# Computed substitutions in an antibody Fv against a bacterial translation initiation factor

The target was a translation initiation factor from a Planctomycetota bacterium, possibly a single domain of it.

Target sequence: MPLDIPCPKCGSLRTCACLPPGPADTKPRVRQEVIKMRREKRGGGREIVILEGFHADVRLDDLARELKKRCGTGGTVKGPTIEIQGDHRDAIAAFLLERGFRSKRAGG

Starting binder, an antibody Fv with each chain numbered sequentially from 1: VH: EVQLVQSGAEVKKPGESLKISCRGSGYSSDDSIIGWVRQMPGKGLEWMGIILVDESVTRYSPSFQGQVTISADKSINTAYLQWSSLKASDTAMYYCARVDSEGPRVYVDLDYWGQGTLVTVSS VL: DIQMTQSPSSLSASVGDRVTITCRASQSYIDYLNWYQQKPGKTPKLLIYAANKLQSGVPSRFSGSGSGTDFTLTISSLQPEDFATYYCQQGYIRLGSSFGQGTKVEIK

Structure prediction before any mutation:
């Protein structure tokens, strides 16, 4: 399922008149963290990528589901993070930008 | 202090290739995000696409996907717009602009603009 | 991607008039809208970001308002140097970053 899901209030995808919760964002005077794509090694030479830094209003379950499809791999949501099996950071970065997010590699 | 300097005007024939450039200065290349905007003669502004220079990640407007290539060289903080085969309908002014966005969501605030590159394609 | 429709396409006004330009989004998800000014033969200039925030160096006679699908740029007292074309732009990359078609303001 794509991250552009039907409006939960009215069910419309492209003609929704409901006012969605949006960032009342201001340009900060202090640099804010972008989404971090942190690679971790696991037992047996396996790797995961941990995605950190999402705001609480991001629907991580939906994002993770589509990301797993995009990368053709497994993954899970753990609290405020998404874990993706394998080092797919190039594909993750492209997907995240499609969904409006900036990301940077972090750690190993 | 922030400046975006574009390459000079181009006069081309249909079928020729072209690569124009946009060099940024006065800000960190780690934060360099560049958008491209087309303006055909006498017409409005058209969004073409964005590149996150440090990440080398692009996203195109649907109208321009497959029509142009956006790329960058982060070592010299330069973004590029490229055609493999120009058409007369590519005649336009092309602007690059810096996206002033911080944090995890990308907001396309075009706060500094290059001077524009006029591309003329005539048969 | 979201389409932005401006109205009017052009207008004529006298120095000192209050001028209002509107911008309507094709979907109600819009919560981040920018306004630009382009004088004849010049590069565009950012005036307003995030619907209502004044860019540094922009005169206070310019203001923005609106949310959801309907947004307004107001010039409280039109000056001769305000002769230009004004563009709205949806700013959140996930939804595209399309411009409105422009509104030409002529000083009469």
């Amino acid at each position: 399922m794509p991250l552009d899901i039907p409006c939960p209030k009215c069910g419309s995808l492209r003609t929704c008149a409901c006012l969605p919760p949006g960032p009342a964002d201001t340009k900060p005077r202090v640099r804010q963290e972008v989404i971090k794509m942190r690679r971790e090694k696991r037992g047996g030479g396996r790797e995961i990528v941990i995605l950190e830094g999402f705001h609480a209003d991001v629907r991580l379950d939906d994002l993770a589901r589509e990301l797993k499809k995009r990368c053709g791999t497994g993954g899970t949501v753990k609290g405020p993070t998404i874990e993706i099996q394998g080092d797919h950071r190039d594909a993750i970065a492209a997907f995240l930008l499609e969904r409006g997010f900036r990301s940077k590699r972090a750690g190993g | 202090e922030v400046q975006l300097v574009q390459s000079g005007a181009e006069v081309k024939k249909p079928g020729e290739s072209l690569k124009i450039s946009c060099r940024g200065s006065g800000y960190s290349s780690d934060d360099s995000i560049i958008g491209w905007v087309r303006q055909m003669p006498g017409k409005g502004l058209e969004w073409m696409g964005i590149i996150l220079v440090d990440e080398s990640v692009t996203r195109y407007s649907p109208s321009f996907q497959g029509q142009v290539t956006i790329s960058a060289d982060k070592s010299i903080n330069t973004a590029y717009l490229q055609w493999s085969s120009l058409k007369a309908s590519d005649t336009a002014m092309y602007y690059c602009a810096r996206v002033d966005s911080e944090g995890p969501r990308v907001y396309v605030d075009l706060d500094y603009w290059g001077q524009g590159t006029l591309v003329t394609v005539s048969s | 991607d979201i389409q932005m429709t401006q109205s009017p396409s052009s207008l004529s006004a006298s120095v000192g008039d209050r001028v209002t330009i509107t911008c309507r989004a094709s979907q109600s998800y819009i919560d981040y809208l920018n306004w630009y000014q382009q004088k004849p033969g010049k590069t565009p200039k950012l005036l307003i970001y995030a619907a209502n925030k004044l860019q540094s160096g922009v005169p206070s006679r310019f203001s923005g308002s609106g949310s959801g699908t309907d947004f307004t740029l107001t010039i409280s007292s039109l000056q001769p140097e305000d002769f230009a074309t004004y563009y709205c732009q949806q700013g959140y990359i996930r939804l595209g970053s399309s411009f409105g078609q422009g509104t030409k303001v002529e000083i009469k």

All structures and effects reported here were computed from models of the interface; none was measured by experiment.

## 1. Heavy-chain D31K and light-chain S28T

The first mutant combined two substitutions. Heavy-chain D31, in CDR-H1, formed a salt bridge with target R31. Light-chain S28, in CDR-L1, had no steady contact with the target.

The D31K/S28T variant showed reduced predicted binding to the target, and the starting design remained the running best. The modelled pose shifted. K31 made only marginal contact with target R102, and the neighboring heavy-chain D30 lost its backbone hydrogen bond to target K104. A likely reason is charge: D31K put a positive side chain where a negative one had faced a basic surface. T28 still touched nothing steadily.

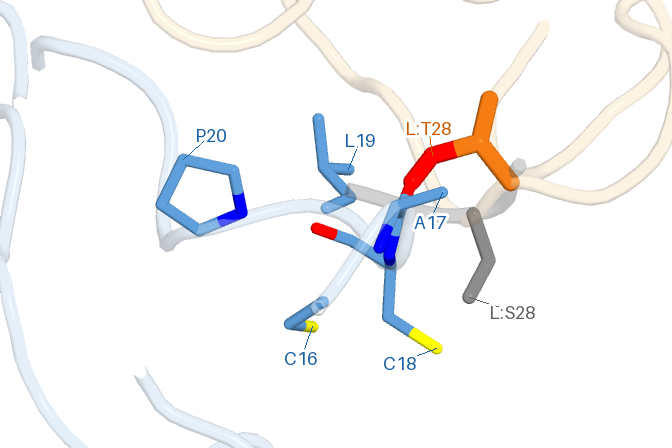
Close-up of light-chain S28T, with the old side chain in gray, the new one in orange and target residues C16 to P20 in blue. In every panel, a dashed line is a polar contact in that particular model; the text counts only contacts that most of the models share.

## 2. Heavy-chain R59Q and D100S, and light-chain S28A

Heavy-chain R59, in CDR-H2, packed against target L97 and E98 and hydrogen-bonded to the backbone of E98. Heavy-chain D100, in CDR-H3, formed a salt bridge with target K27. Light-chain S28 again had no steady contact.

Following R59Q, D100S and S28A, predicted binding to the target was greatly reduced, and the running best stayed in place. The model gave no reliable bound arrangement, so new contacts could not be read. Loss of the negative charge opposite K27 may have contributed, but the three substitutions were not separated.

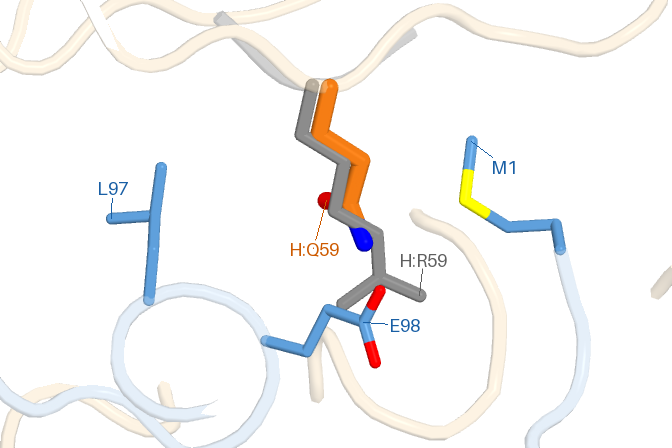
Close-up of heavy-chain R59Q, with target residues M1, L97 and E98.

## 3. Heavy-chain D30I and G103H

Heavy-chain D30, in CDR-H1, made backbone hydrogen bonds to target R102 and K104. Heavy-chain G103, in CDR-H3, lay at the edge of target Q32, E33, V34 and R102, with only slight contact.

With the running best as reference, the D30I/G103H mutant was computed to be far worse, and it was not carried forward. Its placement on the target was too uncertain for contacts to be assigned. One plausible factor was size: histidine is much larger than glycine and may have crowded a position already close to several target residues. The share due to D30I was unknown.

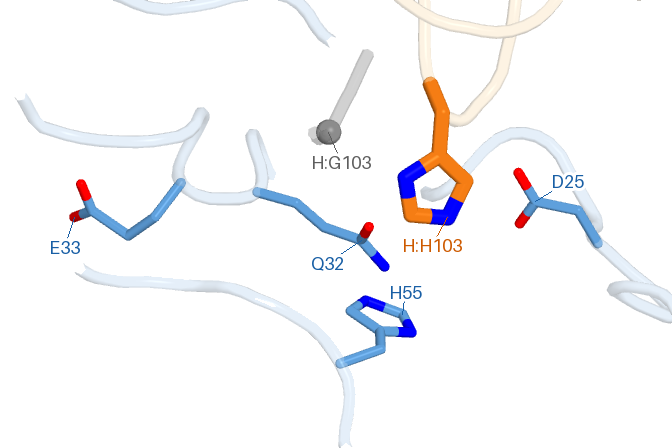
Close-up of heavy-chain G103H, laid onto the earlier design's pose, with target residues D25, Q32, E33 and H55.

## 4. Heavy-chain S32Y, and light-chain Q27M and S28D

Heavy-chain S32, in CDR-H1, made slight contact with target R102. Light-chain Q27 and S28, both in CDR-L1, had no steady contact.

For S32Y, Q27M and S28D together, binding to the target was predicted to be lower, so the running best was kept. No trustworthy pose emerged. The added bulk of tyrosine beside R102 is a possible cause, but nothing in this mutant isolated it from the light-chain changes.

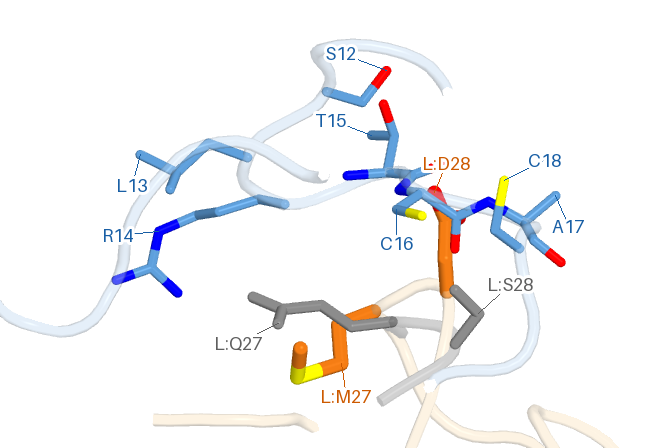
Close-up of light-chain Q27M and S28D, laid onto the earlier design's pose, with target residues S12 to C18.

## 5. Heavy-chain R59Y

This mutant changed heavy-chain R59 alone. As before, the arginine lay against target L97 and E98 and hydrogen-bonded to the backbone of E98.

The binder carrying R59Y underperformed the running best by a wide margin in predicted binding, and the arginine was retained. The model did not settle on a dependable arrangement. Tyrosine's rigid aromatic ring may have been a poor replacement for a flexible arginine chain. With no other substitution present, the predicted loss belonged to R59Y.

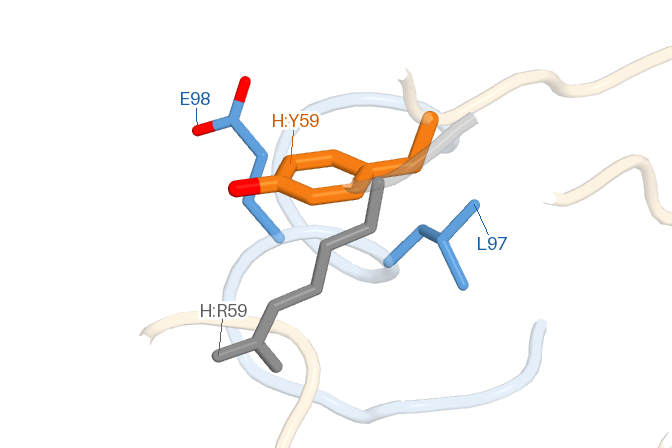
Close-up of heavy-chain R59Y, with target residues L97 and E98.

## 6. Heavy-chain L52Y, and light-chain Y29N and I93M

Heavy-chain L52, in CDR-H2, packed against target L97 and R102. Light-chain I93, in CDR-L3, packed against target G100, while light-chain Y29, in CDR-L1, had no steady contact.

Set against the running best in predicted binding, L52Y, Y29N and I93M gave a large advantage to the running best, which was unchanged. No contacts could be assigned with confidence. Replacing compact, nonpolar leucine with a larger ring bearing a hydroxyl may have disturbed the contact with L97, although the I93M change could also have mattered.

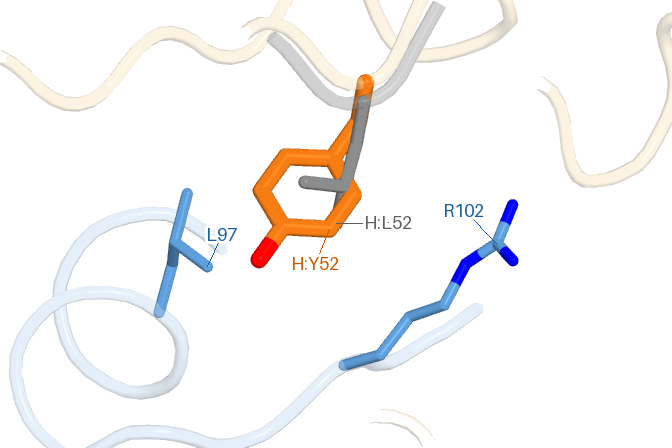
Close-up of heavy-chain L52Y, laid onto the earlier design's pose, with target residues L97 and R102.

## 7. Heavy-chain S32T and T58I, and light-chain Y29Q

All three positions were peripheral. Heavy-chain S32 touched target R102 slightly, heavy-chain T58, in CDR-H2, touched target L97 slightly, and light-chain Y29 had no steady contact.

The S32T/T58I/Y29Q variant showed roughly unchanged predicted binding to the target, and it did not replace the running best. T32 and Q29 made no steady contact, and I58 still only grazed L97. The pose shifted: heavy-chain D31 gained a salt bridge with target K104, while D30 lost its backbone hydrogen bonds to R102 and K104. These changes may have offset one another.

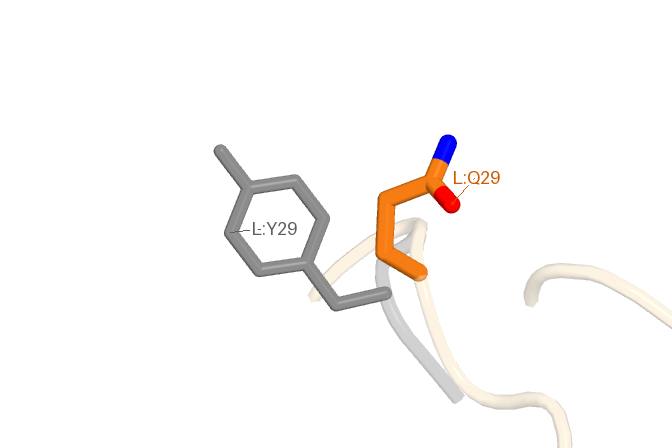
Close-up of light-chain Y29Q, with the old binder laid onto the new pose and no target residue near enough to be drawn.

## 8. Heavy-chain S101A, and light-chain Y32R and Y92N

Heavy-chain S101, in CDR-H3, had slight contact with target R102. Light-chain Y32, in CDR-L1, had slight contact with target K27, and light-chain Y92, in CDR-L3, packed against target G100.

Following S101A, Y32R and Y92N, predicted binding to the target was enhanced, and the mutant became the running best with all three substitutions. None of the new side chains held a steady target contact. The pose shifted, and heavy-chain E55, in CDR-H2, gained packing against target S103. The contacts did not clearly explain the predicted gain, and it could not be assigned to any one substitution.

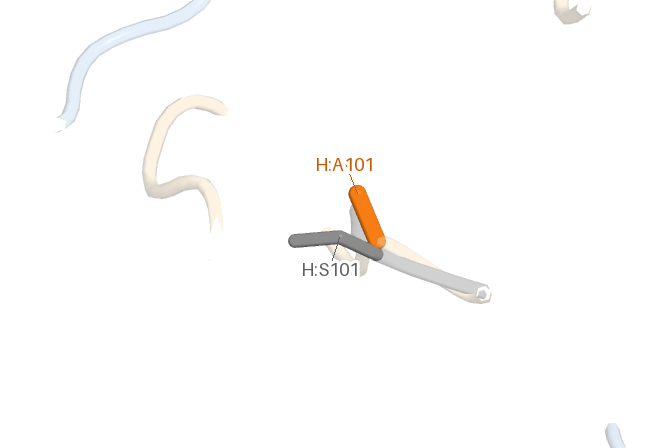
Close-up of heavy-chain S101A, with the old binder laid onto the new pose and no target residue near enough to be drawn.

## 9. Heavy-chain G103R and P104V, and light-chain R94S

Heavy-chain G103 lay lightly against target Q32, E33 and V34. Next to it, P104 packed against target V34 and I35 and shared a backbone hydrogen bond with R102. Light-chain R94, in CDR-L3, packed against target R99.

With the running best as reference, the G103R/P104V/R94S mutant was computed to be worse, and the running best stood. R103 made slight contact with Q32 and E33, and S94 still packed against R99. V104 only grazed E33, G100 and F101. Heavy-chain D31 and E55 gained salt bridges with target R102 and R105, but E55 lost its packing on S103 and R59 its hydrogen bond to the backbone of E98. The loss of P104's packing and backbone pairing probably outweighed the new charge pairs.

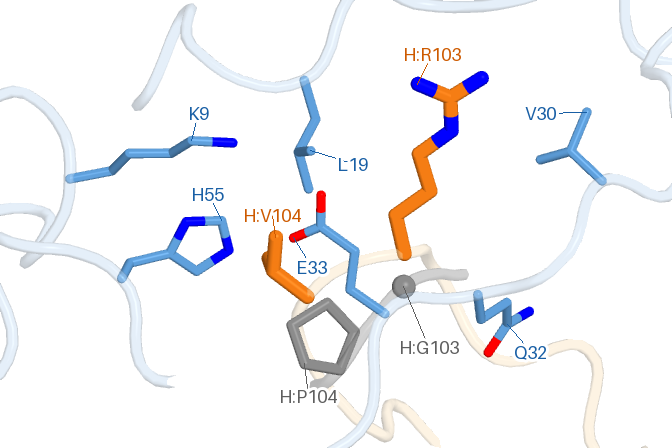
Close-up of heavy-chain P104V and G103R, with the old binder laid onto the new pose and target residues including V30, Q32, E33 and H55.

## 10. Heavy-chain G103Y and Y112H

Heavy-chain G103 was changed again, from the same light contact with target Q32, E33 and V34. Heavy-chain Y112, also in CDR-H3, had no steady contact.

For G103Y with Y112H, binding to the target was predicted to be much lower, and neither substitution was carried forward. The modelled placement was unreliable. Tyrosine's bulk may have been hard to fit where glycine had lain close to the target, but any effect of Y112H remained mixed in.

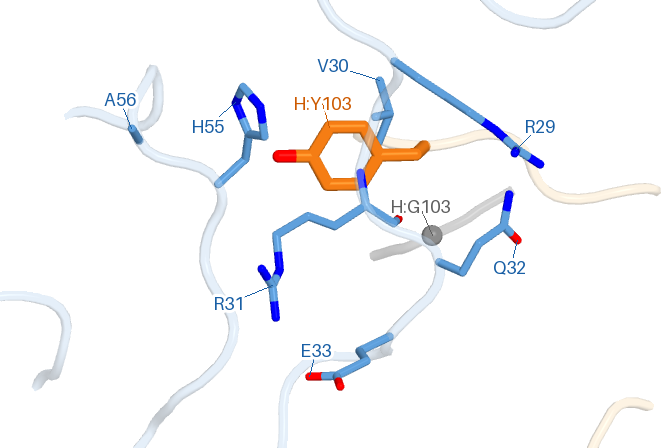
Close-up of heavy-chain G103Y, laid onto the earlier design's pose, with target residues including Q32, E33 and H55.

## 11. Heavy-chain E55K, and light-chain Y49S and N52F

Heavy-chain E55 packed against target S103 and K104. Light-chain Y49, a framework residue, had slight contact with target K9, and light-chain N52, in CDR-L2, had no steady contact.

The binder carrying E55K, Y49S and N52F underperformed the running best by a large margin in predicted binding, and the running best was retained. No dependable pose was obtained. Electrostatic repulsion was a likely contributor, since E55K placed a positive charge near the target's K104 and R105.

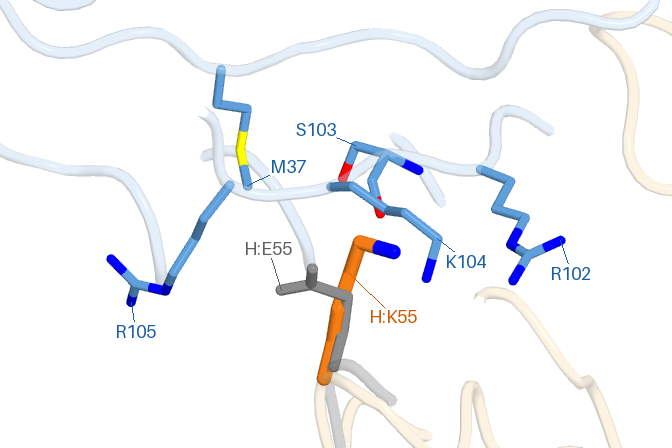
Close-up of heavy-chain E55K, laid onto the earlier design's pose, with target residues M37, R102, S103, K104 and R105.

## 12. Heavy-chain D31Q and E55Y

Both substitutions removed acidic side chains. Heavy-chain D31 had slight contact with target R102, and E55 packed against S103 and K104.

Set against the running best in predicted binding, D31Q with E55Y gave a large advantage to the running best, which remained unchanged. Here the new contacts could be read. Q31 packed against target V34, while Y55 packed against S103, K104 and R105 and hydrogen-bonded to the backbone of R105. Heavy-chain G103 gained a backbone hydrogen bond to R102. However, D54 lost its salt bridge with K104, D30 lost its backbone hydrogen bond to K104, and heavy-chain R98 came close to the like-charged target R31. The weakened charge match probably mattered more than the added packing.

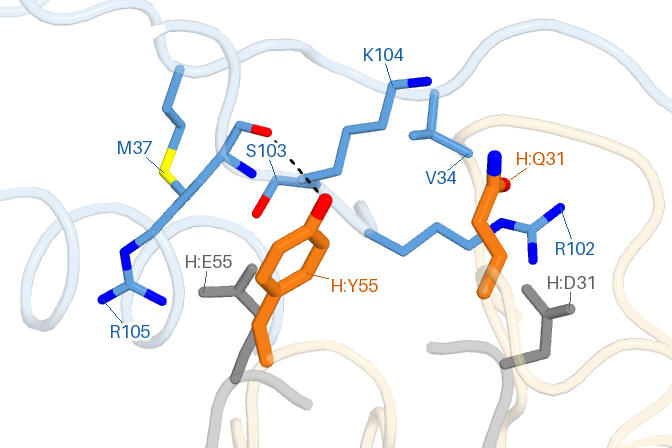
Close-up of heavy-chain E55Y and D31Q, with target residues V34, M37, R102, S103, K104 and R105.

## 13. Heavy-chain E55Y and V106T

Heavy-chain E55 still packed against target S103 and K104. Heavy-chain V106, in CDR-H3, shared a backbone hydrogen bond with target G100 and packed against G100 and R102.

The E55Y/V106T variant showed greatly reduced predicted binding to the target, and E55 and V106 were both kept. Its bound arrangement was not resolved with confidence. Loss of the negative charge at position 55 was a plausible cause, although the more polar V106T could have contributed.

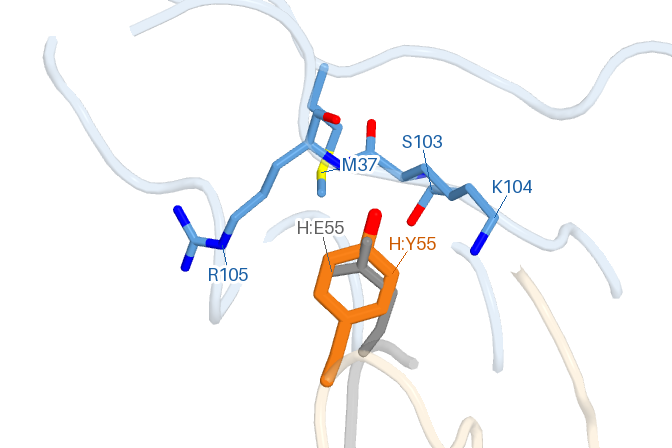
Close-up of heavy-chain E55Y, laid onto the earlier design's pose, with target residues M37, S103, K104 and R105.

## 14. Heavy-chain D109N

This mutant carried one substitution. Heavy-chain D109, in CDR-H3, had paired with target K27 in the starting design but had no steady contact in the running best.

Following D109N, predicted binding to the target was enhanced, and the mutant became the running best. N109 made no steady contact either, so any benefit was indirect. In the shifted pose, heavy-chain E55 gained a salt bridge with target R105, A101 packed against R102, and G103 gained a backbone hydrogen bond to R102. I33 lost its packing on R102, E55 its packing on S103, and R59 its hydrogen bond to the backbone of E98. The new charge pair at E55 may account for part of the predicted gain.

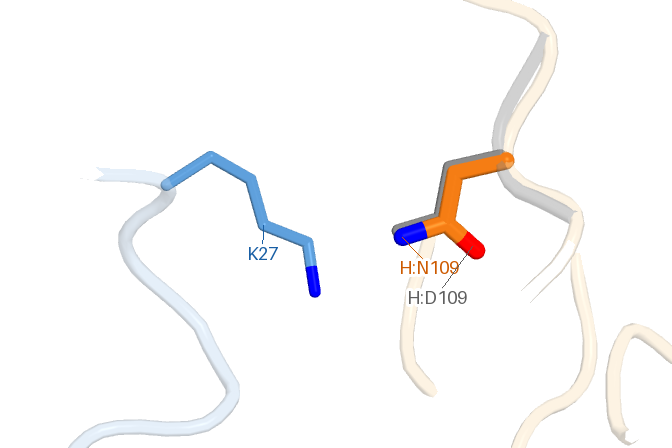
Close-up of heavy-chain D109N, with the old binder laid onto the new pose and target residue K27.

## 15. Heavy-chain A101S

Heavy-chain A101 packed against target R102. The single substitution returned this position to the starting serine.

With the running best as reference, the A101S mutant was computed to be worse, and alanine was kept. S101 had no steady contact. D30 regained a backbone hydrogen bond to R102, and I33 again packed against R102. In exchange, E55 lost both its salt bridge with R105 and its hydrogen bond to that residue's backbone, and G103 lost its backbone hydrogen bond to R102. Polar serine may have suited this packing position less well than alanine.

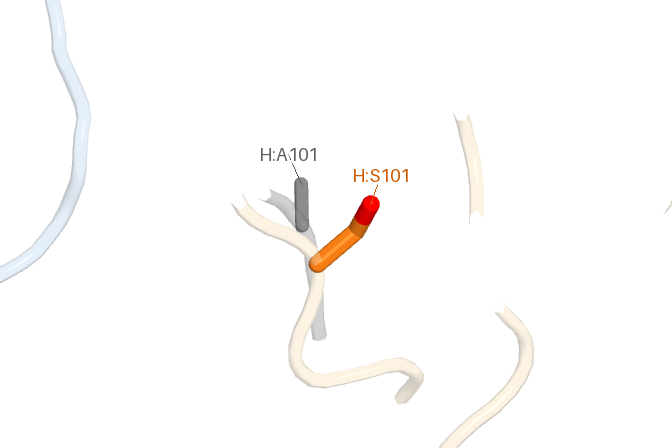
Close-up of heavy-chain A101S, with the old binder laid onto the new pose and no target residue near enough to be drawn.

## 16. Heavy-chain D30L and R59N

Heavy-chain D30 made a backbone hydrogen bond to target K104. R59 packed against target L97 and E98.

For D30L with R59N, binding to the target was predicted to be higher, and both substitutions entered the running best. L30 only grazed K104, and N59 kept its packing on L97. The pose shifted so that light-chain I93 packed against E98 and light-chain R94 formed a salt bridge with target E66. The shorter N59 may have left room for the light chain near E98, but the separate effects of the two substitutions were not resolved.

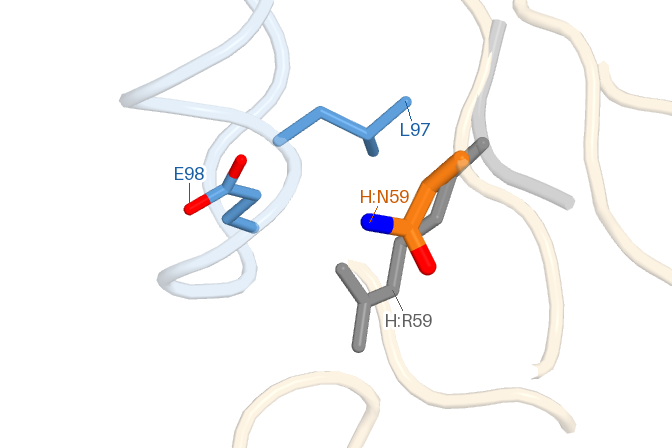
Close-up of heavy-chain R59N, with target residues L97 and E98.

## 17. Heavy-chain R105I

Heavy-chain R105, in CDR-H3, packed against target F101. It was the only residue changed.

The binder carrying R105I underperformed the running best by a wide margin in predicted binding, and R105 was retained. I105 still packed against F101, so loss of that contact could not explain the result. Heavy-chain D31 gained packing on target R29, and V106 on L97. Lost were A101's packing on R102, I93's packing on E98 and the salt bridge between light-chain R94 and E66. Without arginine's length and charge, the pose may have been less able to keep these contacts.

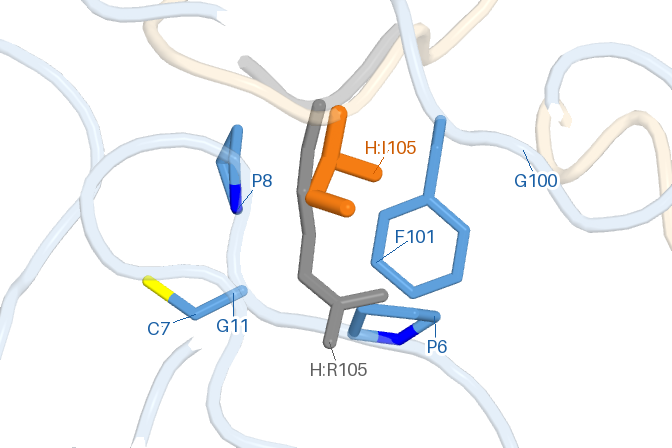
Close-up of heavy-chain R105I, with the old binder laid onto the new pose and target residues including G100 and F101.

## 18. Heavy-chain I50Y, L52I and D54E

All three positions were in CDR-H2. Heavy-chain I50 grazed target L97, L52 packed against L97 and R102, and D54 formed a salt bridge with K104.

Set against the running best in predicted binding, I50Y, L52I and D54E gave a large advantage to the running best, which was unchanged. The model offered no reliable pose. D54E preserved the negative charge, so charge loss was not the explanation; altered size and shape across the three neighboring positions may have been.

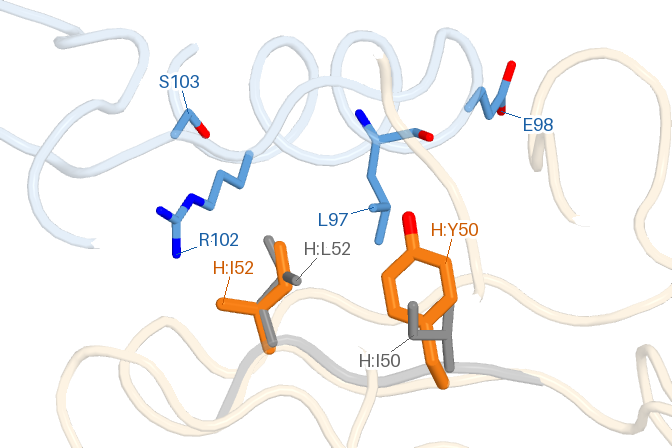
Close-up of heavy-chain L52I and I50Y, laid onto the earlier design's pose, with target residues L97, E98, R102 and S103.

## Final design and what the target favored

The overall best was the mutant from section 16. It carried heavy-chain D30L, R59N, S101A and D109N, and light-chain Y32R and Y92N. Its predicted binding was far better than that of the starting design.

Final binder sequence: VH: EVQLVQSGAEVKKPGESLKISCRGSGYSSLDSIIGWVRQMPGKGLEWMGIILVDESVTNYSPSFQGQVTISADKSINTAYLQWSSLKASDTAMYYCARVDAEGPRVYVNLDYWGQGTLVTVSS VL: DIQMTQSPSSLSASVGDRVTITCRASQSYIDRLNWYQQKPGKTPKLLIYAANKLQSGVPSRFSGSGSGTDFTLTISSLQPEDFATYYCQQGNIRLGSSFGQGTKVEIK

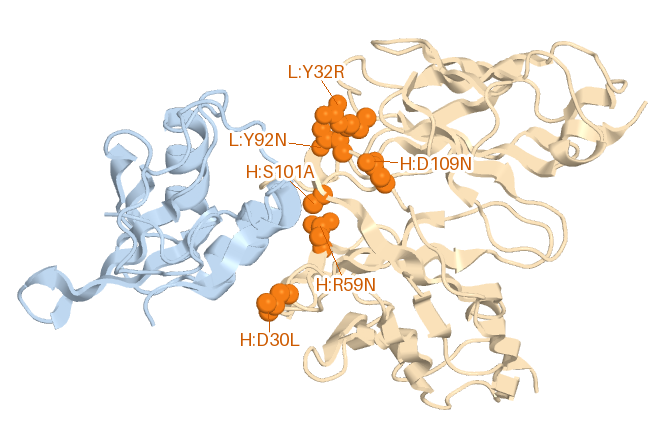
The whole final complex, with the target in pale blue, the binder in pale orange and the side chains that differ from the start as orange spheres.

The predictions favored acidic heavy-chain side chains opposite the target's basic strand, R102 to R105. In the final model, D31 paired with R102, D54 with K104 and E55 with R105. Every mutant that replaced D31 or E55 with a neutral or basic residue fared worse, though always alongside other substitutions. D54E also failed in combination, so keeping the charge may not suffice.

Around L97, the modelled interface used compact side chains: L52, V57 and N59. Tyrosine at position 59 was strongly disfavored on its own. Asparagine was accepted there only together with D30L, and changes to L52 failed only in combinations.

In CDR-H3, the predictions favored a small residue at 101, with alanine preferred to serine in the direct comparison. They also favored keeping G103, where histidine, arginine and tyrosine all accompanied losses, and P104, which packed against E33, V34, I35 and H55. R105 was important in its own right, since R105I was predicted to be far worse. V106 supplied backbone pairing with G100 and packing on R102.

On the light chain, I93 and R94 reached E98 and E66, which suits a nonpolar and a basic side chain respectively, though R94 also sat near the like-charged R99. D109N showed that a residue without steady contact can still alter the predicted pose. The main things to avoid were positive charge facing the basic strand, bulk at G103 and an aromatic ring at position 59.